# Mutations in a minibinder against bacterio-opsin activator

The target is bacterio-opsin activator from Thermotogaceae.

Target sequence: MILEPRPSNTGKQIEQLATKVLLRSIELLGGLSKLAQHRNLTWLASLARACIAVVLKEEYMKTEKEIAEYLGVSTASVRNMLRANVDVVKEKLADLDKLSEEEKGELKTHTAGAVAKLAYRLVKQEQNTDTLIEGLSAGEAGWSV

Starting binder sequence: MSSKDEEEAQQQLIAILALIAEAIKNGDEEAKEKARRMLEEVAEEYPDNPDVREVARILEPMLDSIRSN

In silico complex, binder last:
Amino acid sequence: MILEPRPSNTGKQIEQLATKVLLRSIELLGGLSKLAQHRNLTWLASLARACIAVVLKEEYMKTEKEIAEYLGVSTASVRNMLRANVDVVKEKLADLDKLSEEEKGELKTHTAGAVAKLAYRLVKQEQNTDTLIEGLSAGEAGWSV
Amino acid sequence: MSSKDEEEAQQQLIAILALIAEAIKNGDEEAKEKARRMLEEVAEEYPDNPDVREVARILEPMLDSIRSN
């Protein structure tokens, strides 16, 4: 069951959704400008892995072992991502400067996991309202292009 | 790698993410191809940075999944 892909385009559907979840996670963390201020690319990598893990679990019912093999990380790391507490991270997202200070070196796996789970929920809700792309627009995220 | 080099690499990856968002929003093949070229360039420019390699490894299939217009 490790490789039970759906019909053609299933792999692209996983990455498409994971990409939307990643971009939404960045928005929750204050947008691309806030990410740029951090100066540590490890945050992006941690967040991207968590977004893929959440999508594989929620949309494709992959096991923690299968997700760990896909991502090239330990099963314990995947477990920490997927069991992360969304309600706790909501409190942390209310004060992004404090969160950045507490997780200065590397975004913790449970923090990344919780953000990704919240973003996934919002992306699924917004697919029903066609607001996802507009929510990531430079106007809200403070992007300069 | 110096902190200035990391900042520059991060800025390039952020620009790539902006292009990915544009490609998704509009099915914009030009934005997709520009993002691909920039991702290849940043990976070649910072070949020894493990964070750049990891981010590029993750973003490349995401980029490839974007529907062409």
């Amino acid at each position: 069951m490790i490789l039970e892909p759906r019909p053609s385009n299933t792999g692209k559907q996983i990455e498409q959704l994971a990409t939307k979840v990643l971009l939404r996670s960045i928005e929750l963390l204050g947008g691309l400008s806030k990410l740029a201020q951090h100066r540590n690319l490890t945050w992006l990598a941690s967040l991207a892995r968590a977004c893929i893990a959440v999508v594989l679990k929620e949309e494709y019912m992959k096991t923690e072992k299968e997700i760990a093999e896909y991502l090239g990380v330990s099963t314990a790391s995947v477990r920490n991502m997927l069991r992360a507490n969304v309600d706790v991270v909501k409190e942390k997202l209310a004060d992004l400067d404090k969160l950045s200070e507490e997780e200065k070196g590397e975004l913790k796996t449970h923090t990344a996991g919780a953000v990704a789970k919240l973003a996934y929920r919002l992306v699924k809700q917004e697919q029903n309202t066609d607001t996802l792309i507009e929510g990531l627009s430079a106007g809200e995220a403070g992007w300069s292009v | 790698m110096s902190s200035k080099d990391e900042e520059e690499a991060q800025q390039q990856l952020i620009a790539i993410l902006a292009l990915i968002a544009e490609a998704i929003k509009n099915g914009d093949e030009e934005a997709k191809e520009k993002a691909r070229r920039m991702l290849e360039e940043v990976a070649e420019e910072y070949p020894d940075n493990p964070d750049v390699r990891e981010v590029a490894r993750i973003l490349e299939p995401m980029l490839d999944s974007i529907r062409s217009n």

All structures and outcomes below reflect how a computational model sees the interface, and none is a laboratory measurement.

## 1. Q10H

The starting binder is the first template, the design on which mutations are made and against which they are judged. Its Q10, in helix 1, hydrogen-bonds to the backbone of target L35 and N40 and lies against L41. With Q10H, predicted binding is about the same, and the template stays. Histidine keeps the bond to target L35 and touches L35, A36, R39 and L41, while binder Q11 gains a hydrogen bond to the target A36 backbone. These additions may simply offset the lost bond.

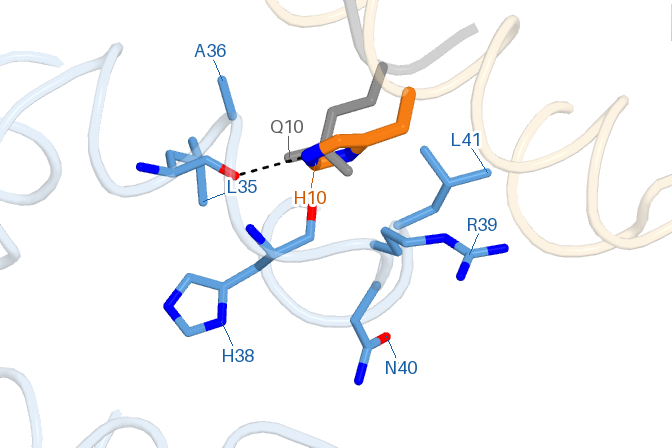
Q10H beside target L35, A36, R39, N40 and L41, with the old side chain in gray, the new one in orange and target residues in blue. Each close-up shows one of several predicted models, with close polar atoms joined by dashes; only those that persist from model to model count as bonds in the text.

## 2. I58V

Binder I58, in helix 3, rests against target A48, R49 and I52. Shortening it to valine brings no clear predicted gain or loss, so isoleucine stays. Valine touches target T19, L22, A48 and I52, and its backbone hydrogen-bonds to T19. Binder D51 and S65 each lose a hydrogen bond and M62 leaves target I52, suggesting a shift that trades some contacts for others.

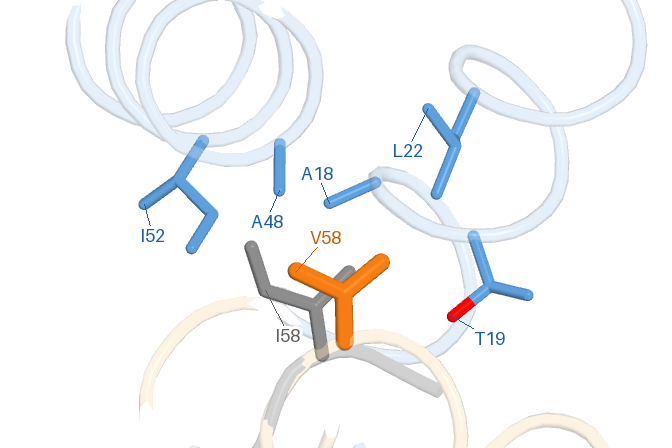
I58V with target T19, L22, A48 and I52, the old binder laid onto the new pose.

## 3. D64N

Binder D64, in helix 3, only grazes target K12. The asparagine variant is about as likely to bind, by the model, and is not kept. The new residue makes no lasting target contact, and the charge it removes appears to contribute little.

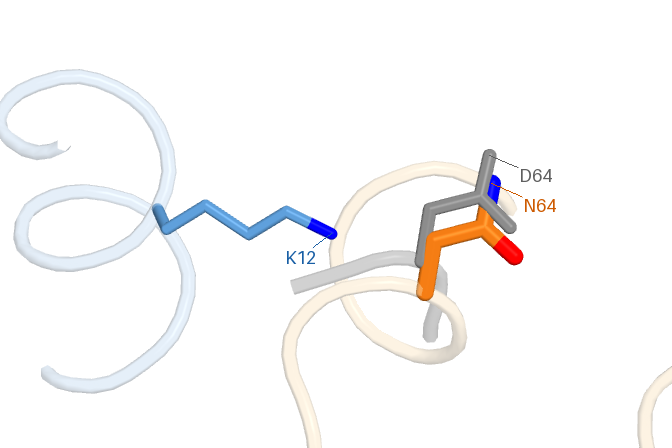
D64N shown with target K12.

## 4. K25R

Binder K25, in helix 1, has no consistent contact with the target. Predicted binding is essentially unchanged with arginine, and lysine stays. Arginine finds no partner either, as might be expected of a like-charged swap outside the interface. The hydrogen bond from binder D51 to target T42 disappears at no evident cost.

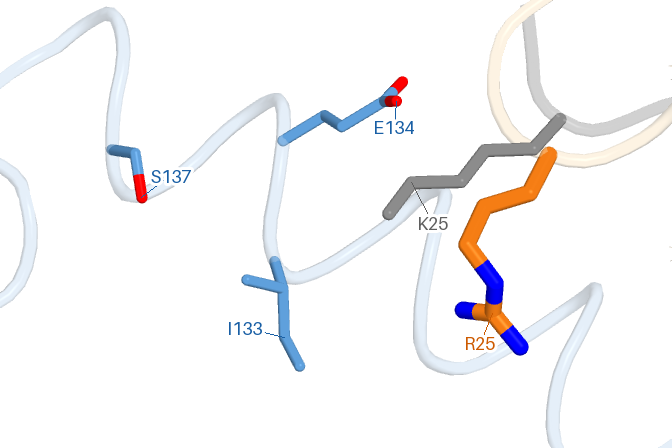
K25R shown with target I133, E134 and S137.

## 5. S3G

Binder S3 sits at the beginning of helix 1 and does not engage the target. Glycine leaves the prediction level and is not adopted. It too stays out of contact, and its flexibility is probably tolerated so near the chain's end.

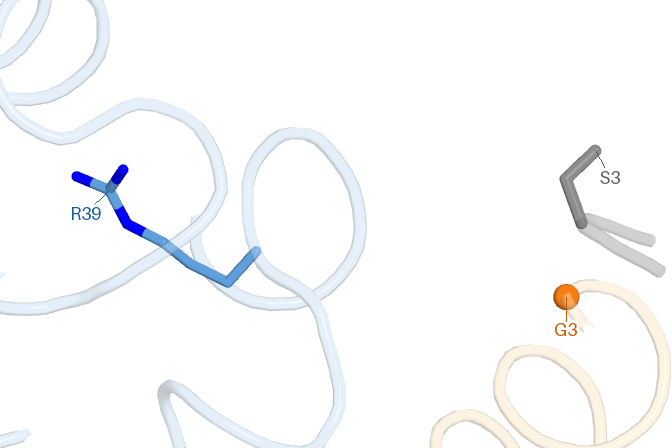
S3G shown with target R39.

## 6. Q10L

Leucine replaces binder Q10, which hydrogen-bonds to the backbone of target L35 and N40 and touches L41. The result is a predicted gain, and this variant becomes the template. Leucine nestles against target L35, N40 and L44. Elsewhere, binder V52 reaches target L41, and binder S65 loses its backbone hydrogen bond to target Q16. An aliphatic side chain seems to suit this leucine-rich patch better than glutamine or histidine, even though it cannot make their hydrogen bonds.

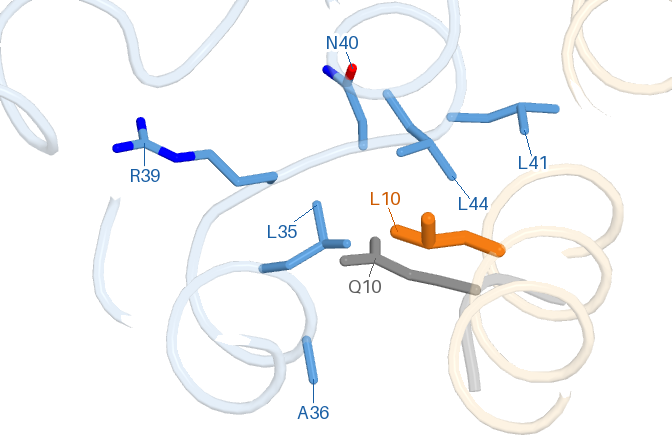
Q10L among target L35, N40, L41 and L44.

## 7. P61K

Binder P61, in helix 3, lies against target K12 and E15. With lysine here, predicted binding is much weaker, and proline stays. Lysine touches only target E15, without forming a salt bridge. Binder M62 gains contact with target L22, and binder S65 recovers its backbone bond to target Q16. These modest changes do not explain so large a loss, but proline's compact ring or its effect on helix shape may matter.

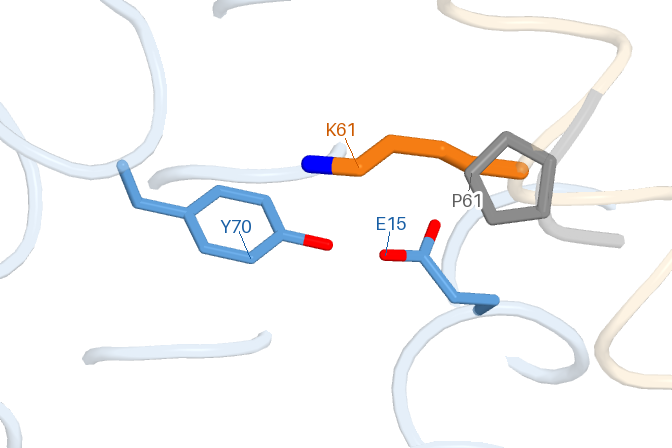
P61K with target E15 and Y70, the old binder laid onto the new pose.

## 8. E6N

Binder E6, in helix 1, leans on target L41. The asparagine variant is less likely to bind, by the model, and is set aside. Both this position and binder V52 lose touch with target L41, although target R39 gains a salt bridge with binder E7 and a contact with binder L10. Glutamate's longer side chain may help cover the target leucine, and asparagine is also less favorable in a helix.

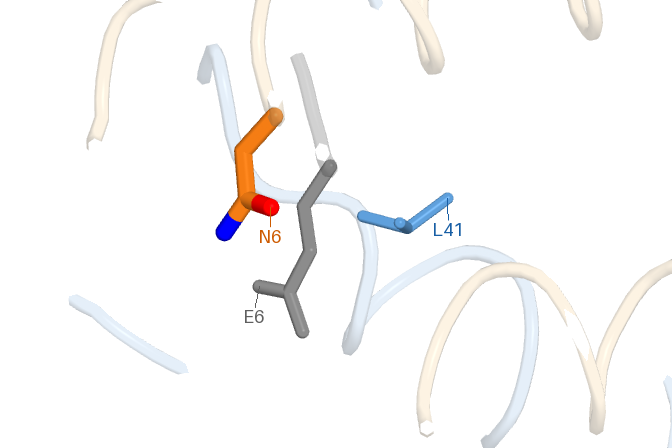
E6N shown with target L41.

## 9. E6F

Binder E6, the same neighbor of target L41, now becomes phenylalanine. A large predicted loss follows, and glutamate stays. The model cannot place this variant reliably, so its contacts are unknown. A rigid ring may fit poorly where a flexible chain lies, even beside a hydrophobic residue.

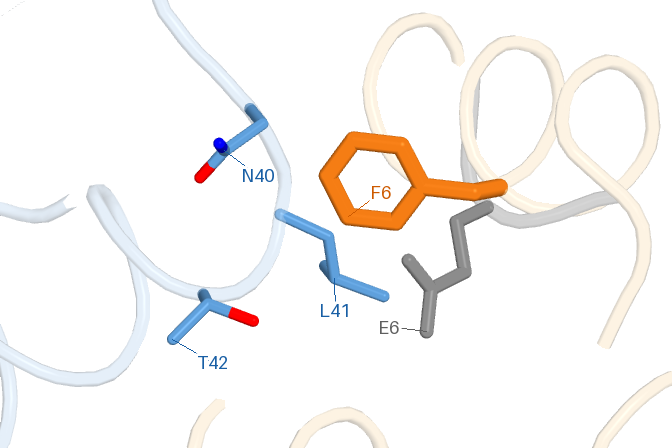
E6F with target N40, L41 and T42, the variant laid onto the template's pose.

## 10. L17W

Binder L17, in helix 1, sits among target L23, L32 and L44. Tryptophan makes the design far less likely to bind, by the model, and is rejected. No dependable arrangement of the complex emerges. The likely cause is size, since a cluster that accommodates leucine may have no room for an indole ring.

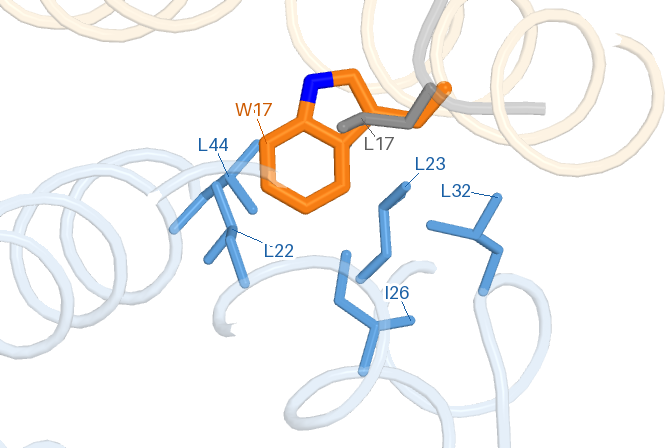
L17W among target L22, L23, I26, L32 and L44.

## 11. L59T

Binder L59, in helix 3, touches target T19. Predicted binding is weaker with threonine, so the template keeps leucine. Threonine makes no persistent target contact. It is probably too short to reach, and its polar, β-branched side chain may also unsettle the helix.

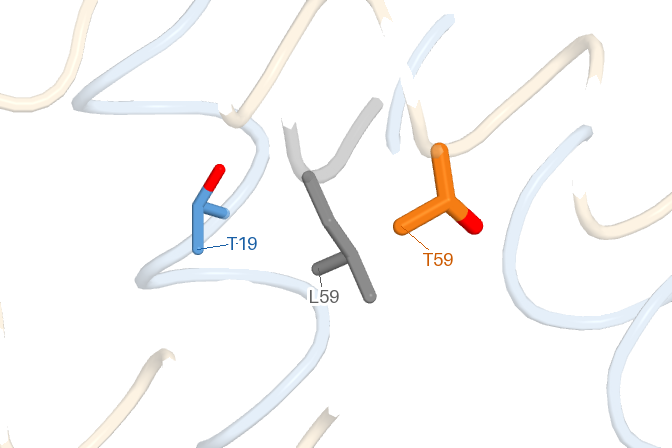
L59T shown with target T19.

## 12. A9L

Binder A9, in helix 1, makes only glancing contact with target L41. Enlarging it to leucine produces a large predicted loss, and alanine is retained. The binder's placement becomes uncertain, leaving no contacts to interpret. Alanine's light touch may reflect a tight space that a larger side chain would crowd.

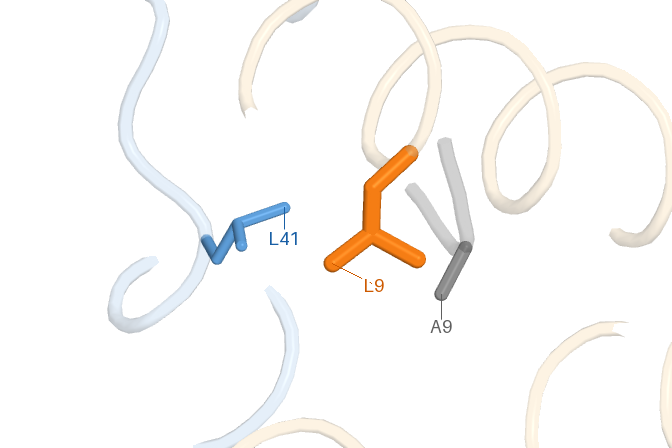
A9L shown with target L41.

## 13. P61Y

Tyrosine replaces binder P61, which rests on target K12 and E15. Predicted binding is much weaker, and the template is unchanged. The model settles on no trustworthy complex. Together with P61K, this suggests that the position favors proline's small size or backbone geometry over a large side chain.

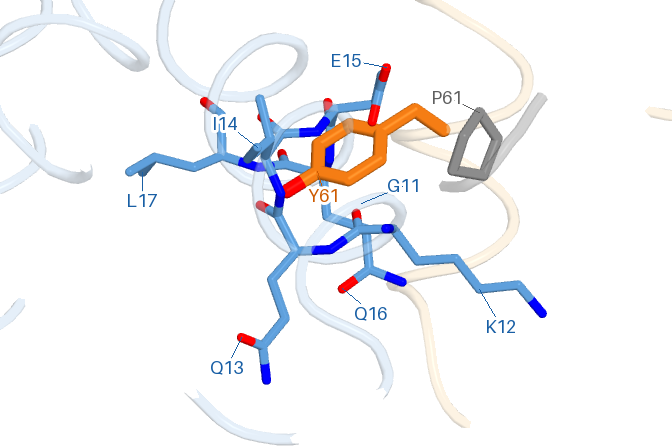
P61Y with target G11 through L17, the variant laid onto the template's pose.

## 14. V55L

Binder V55, in helix 3, contacts target L44 and A45. The leucine variant is more likely to bind, by the model, and Q10L+V55L becomes the template. Leucine keeps both contacts and extends to target L41. Binder L17, M62 and S65 gain contacts with target I26, L22 and E15, respectively, while binder L10 and L13 leave target L44. Leucine's extra reach and greater helix preference may let both helices seat more snugly.

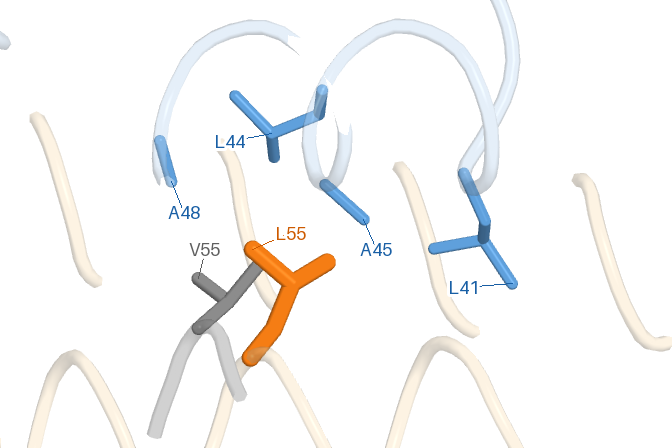
V55L among target L41, L44, A45 and A48.

## 15. Q11V

Binder Q11, in helix 1, just brushes target A36. Valine gives a predicted loss and is not carried forward. It has no regular contact with the target. So faint a lost contact explains little, and valine's poorer fit in a helix may be responsible.

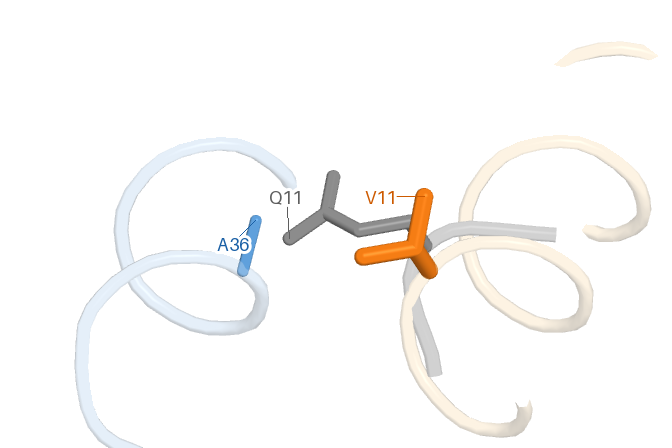
Q11V shown with target A36.

## 16. R67D

Binder R67, in the loop after helix 3, has marginal contact with target Q16. Reversing its charge with aspartate makes predicted binding stronger, and the template becomes Q10L+V55L+R67D. Aspartate forms a salt bridge with target K12 and a hydrogen bond to target Q16. A possible repulsion between positive charges gives way to an attraction, which likely anchors the binder's tail.

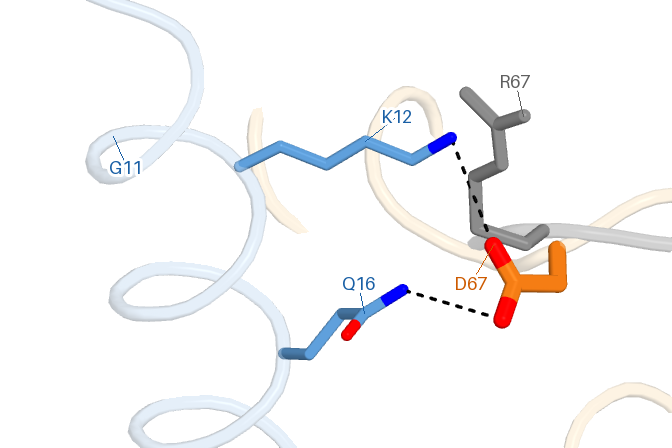
R67D with target G11, K12 and Q16.

## 17. P61K

Lysine is tried at binder P61 in the current template, where proline touches target E15. The variant is less likely to bind, by the model, and is dropped. Lysine keeps that contact. Binder E6 and A9 meet target L41 as binder L55 leaves it, and binder D51 gains a hydrogen bond to the target T42 backbone. Because the local contact survives, the loss again suggests a role for proline's shape.

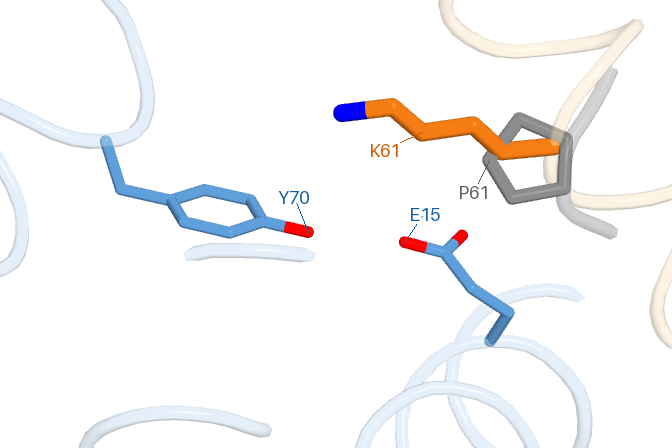
P61K shown with target E15 and Y70.

## 18. D64E

Binder D64 has no settled target contact in this template. Lengthening it to glutamate leaves predicted binding about the same, so aspartate stays. Glutamate also finds no partner, while binder M62 gains target I52 and binder L55 loses target L41. As with D64N, the position seems indifferent to conservative changes.

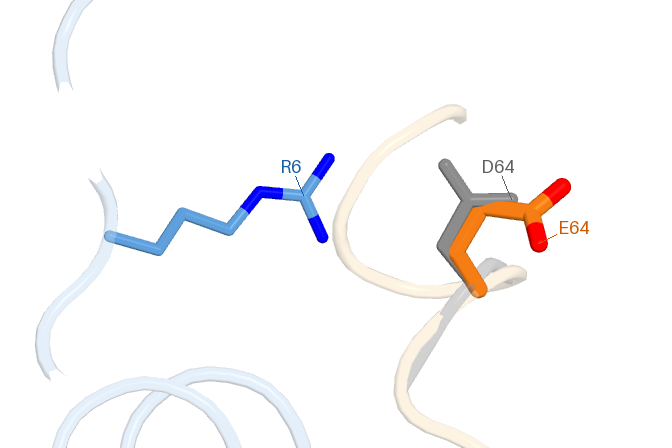
D64E shown with target R6.

## The final design and what the target favors

The best design is Q10L+V55L+R67D, with a confidently modelled interface and much stronger predicted binding than the starting binder.

Final binder sequence: MSSKDEEEALQQLIAILALIAEAIKNGDEEAKEKARRMLEEVAEEYPDNPDVRELARILEPMLDSIDSN

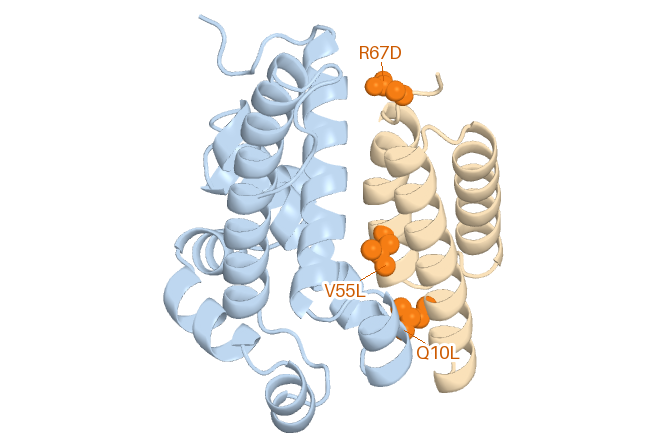
The whole final complex, with the target in pale blue, the binder in pale orange and the side chains of Q10L+V55L+R67D as orange spheres.

The predictions favor an interface of mostly medium-sized hydrophobic side chains on two helices. In helix 1, binder L10, I14 and L17 cover target I26, L32, L35, A36, L41 and L44. In helix 3, binder L55, I58 and M62 span a surface that includes target A18, L22, L41, L44, A45, A48 and I52. Leucine is preferred to glutamine or histidine at binder position 10 and to valine at 55, whereas position 58 accepts isoleucine or valine.

Around this core, the predictions favor acidic residues with a partner in reach, most clearly binder D67 beside target K12 and Q16. Binder E54 also pairs with target R49, and binder D51 hydrogen-bonds to target T42, though neither is tested by mutation.

The predictions disfavor added bulk at binder positions 6, 9 and 17, and lysine or tyrosine in place of P61. They also disfavor the shorter, poorer helix formers introduced by E6N, Q11V and L59T. Mild changes at binder positions 3, 25 and 64, which have little or no target contact, offer no predicted benefit.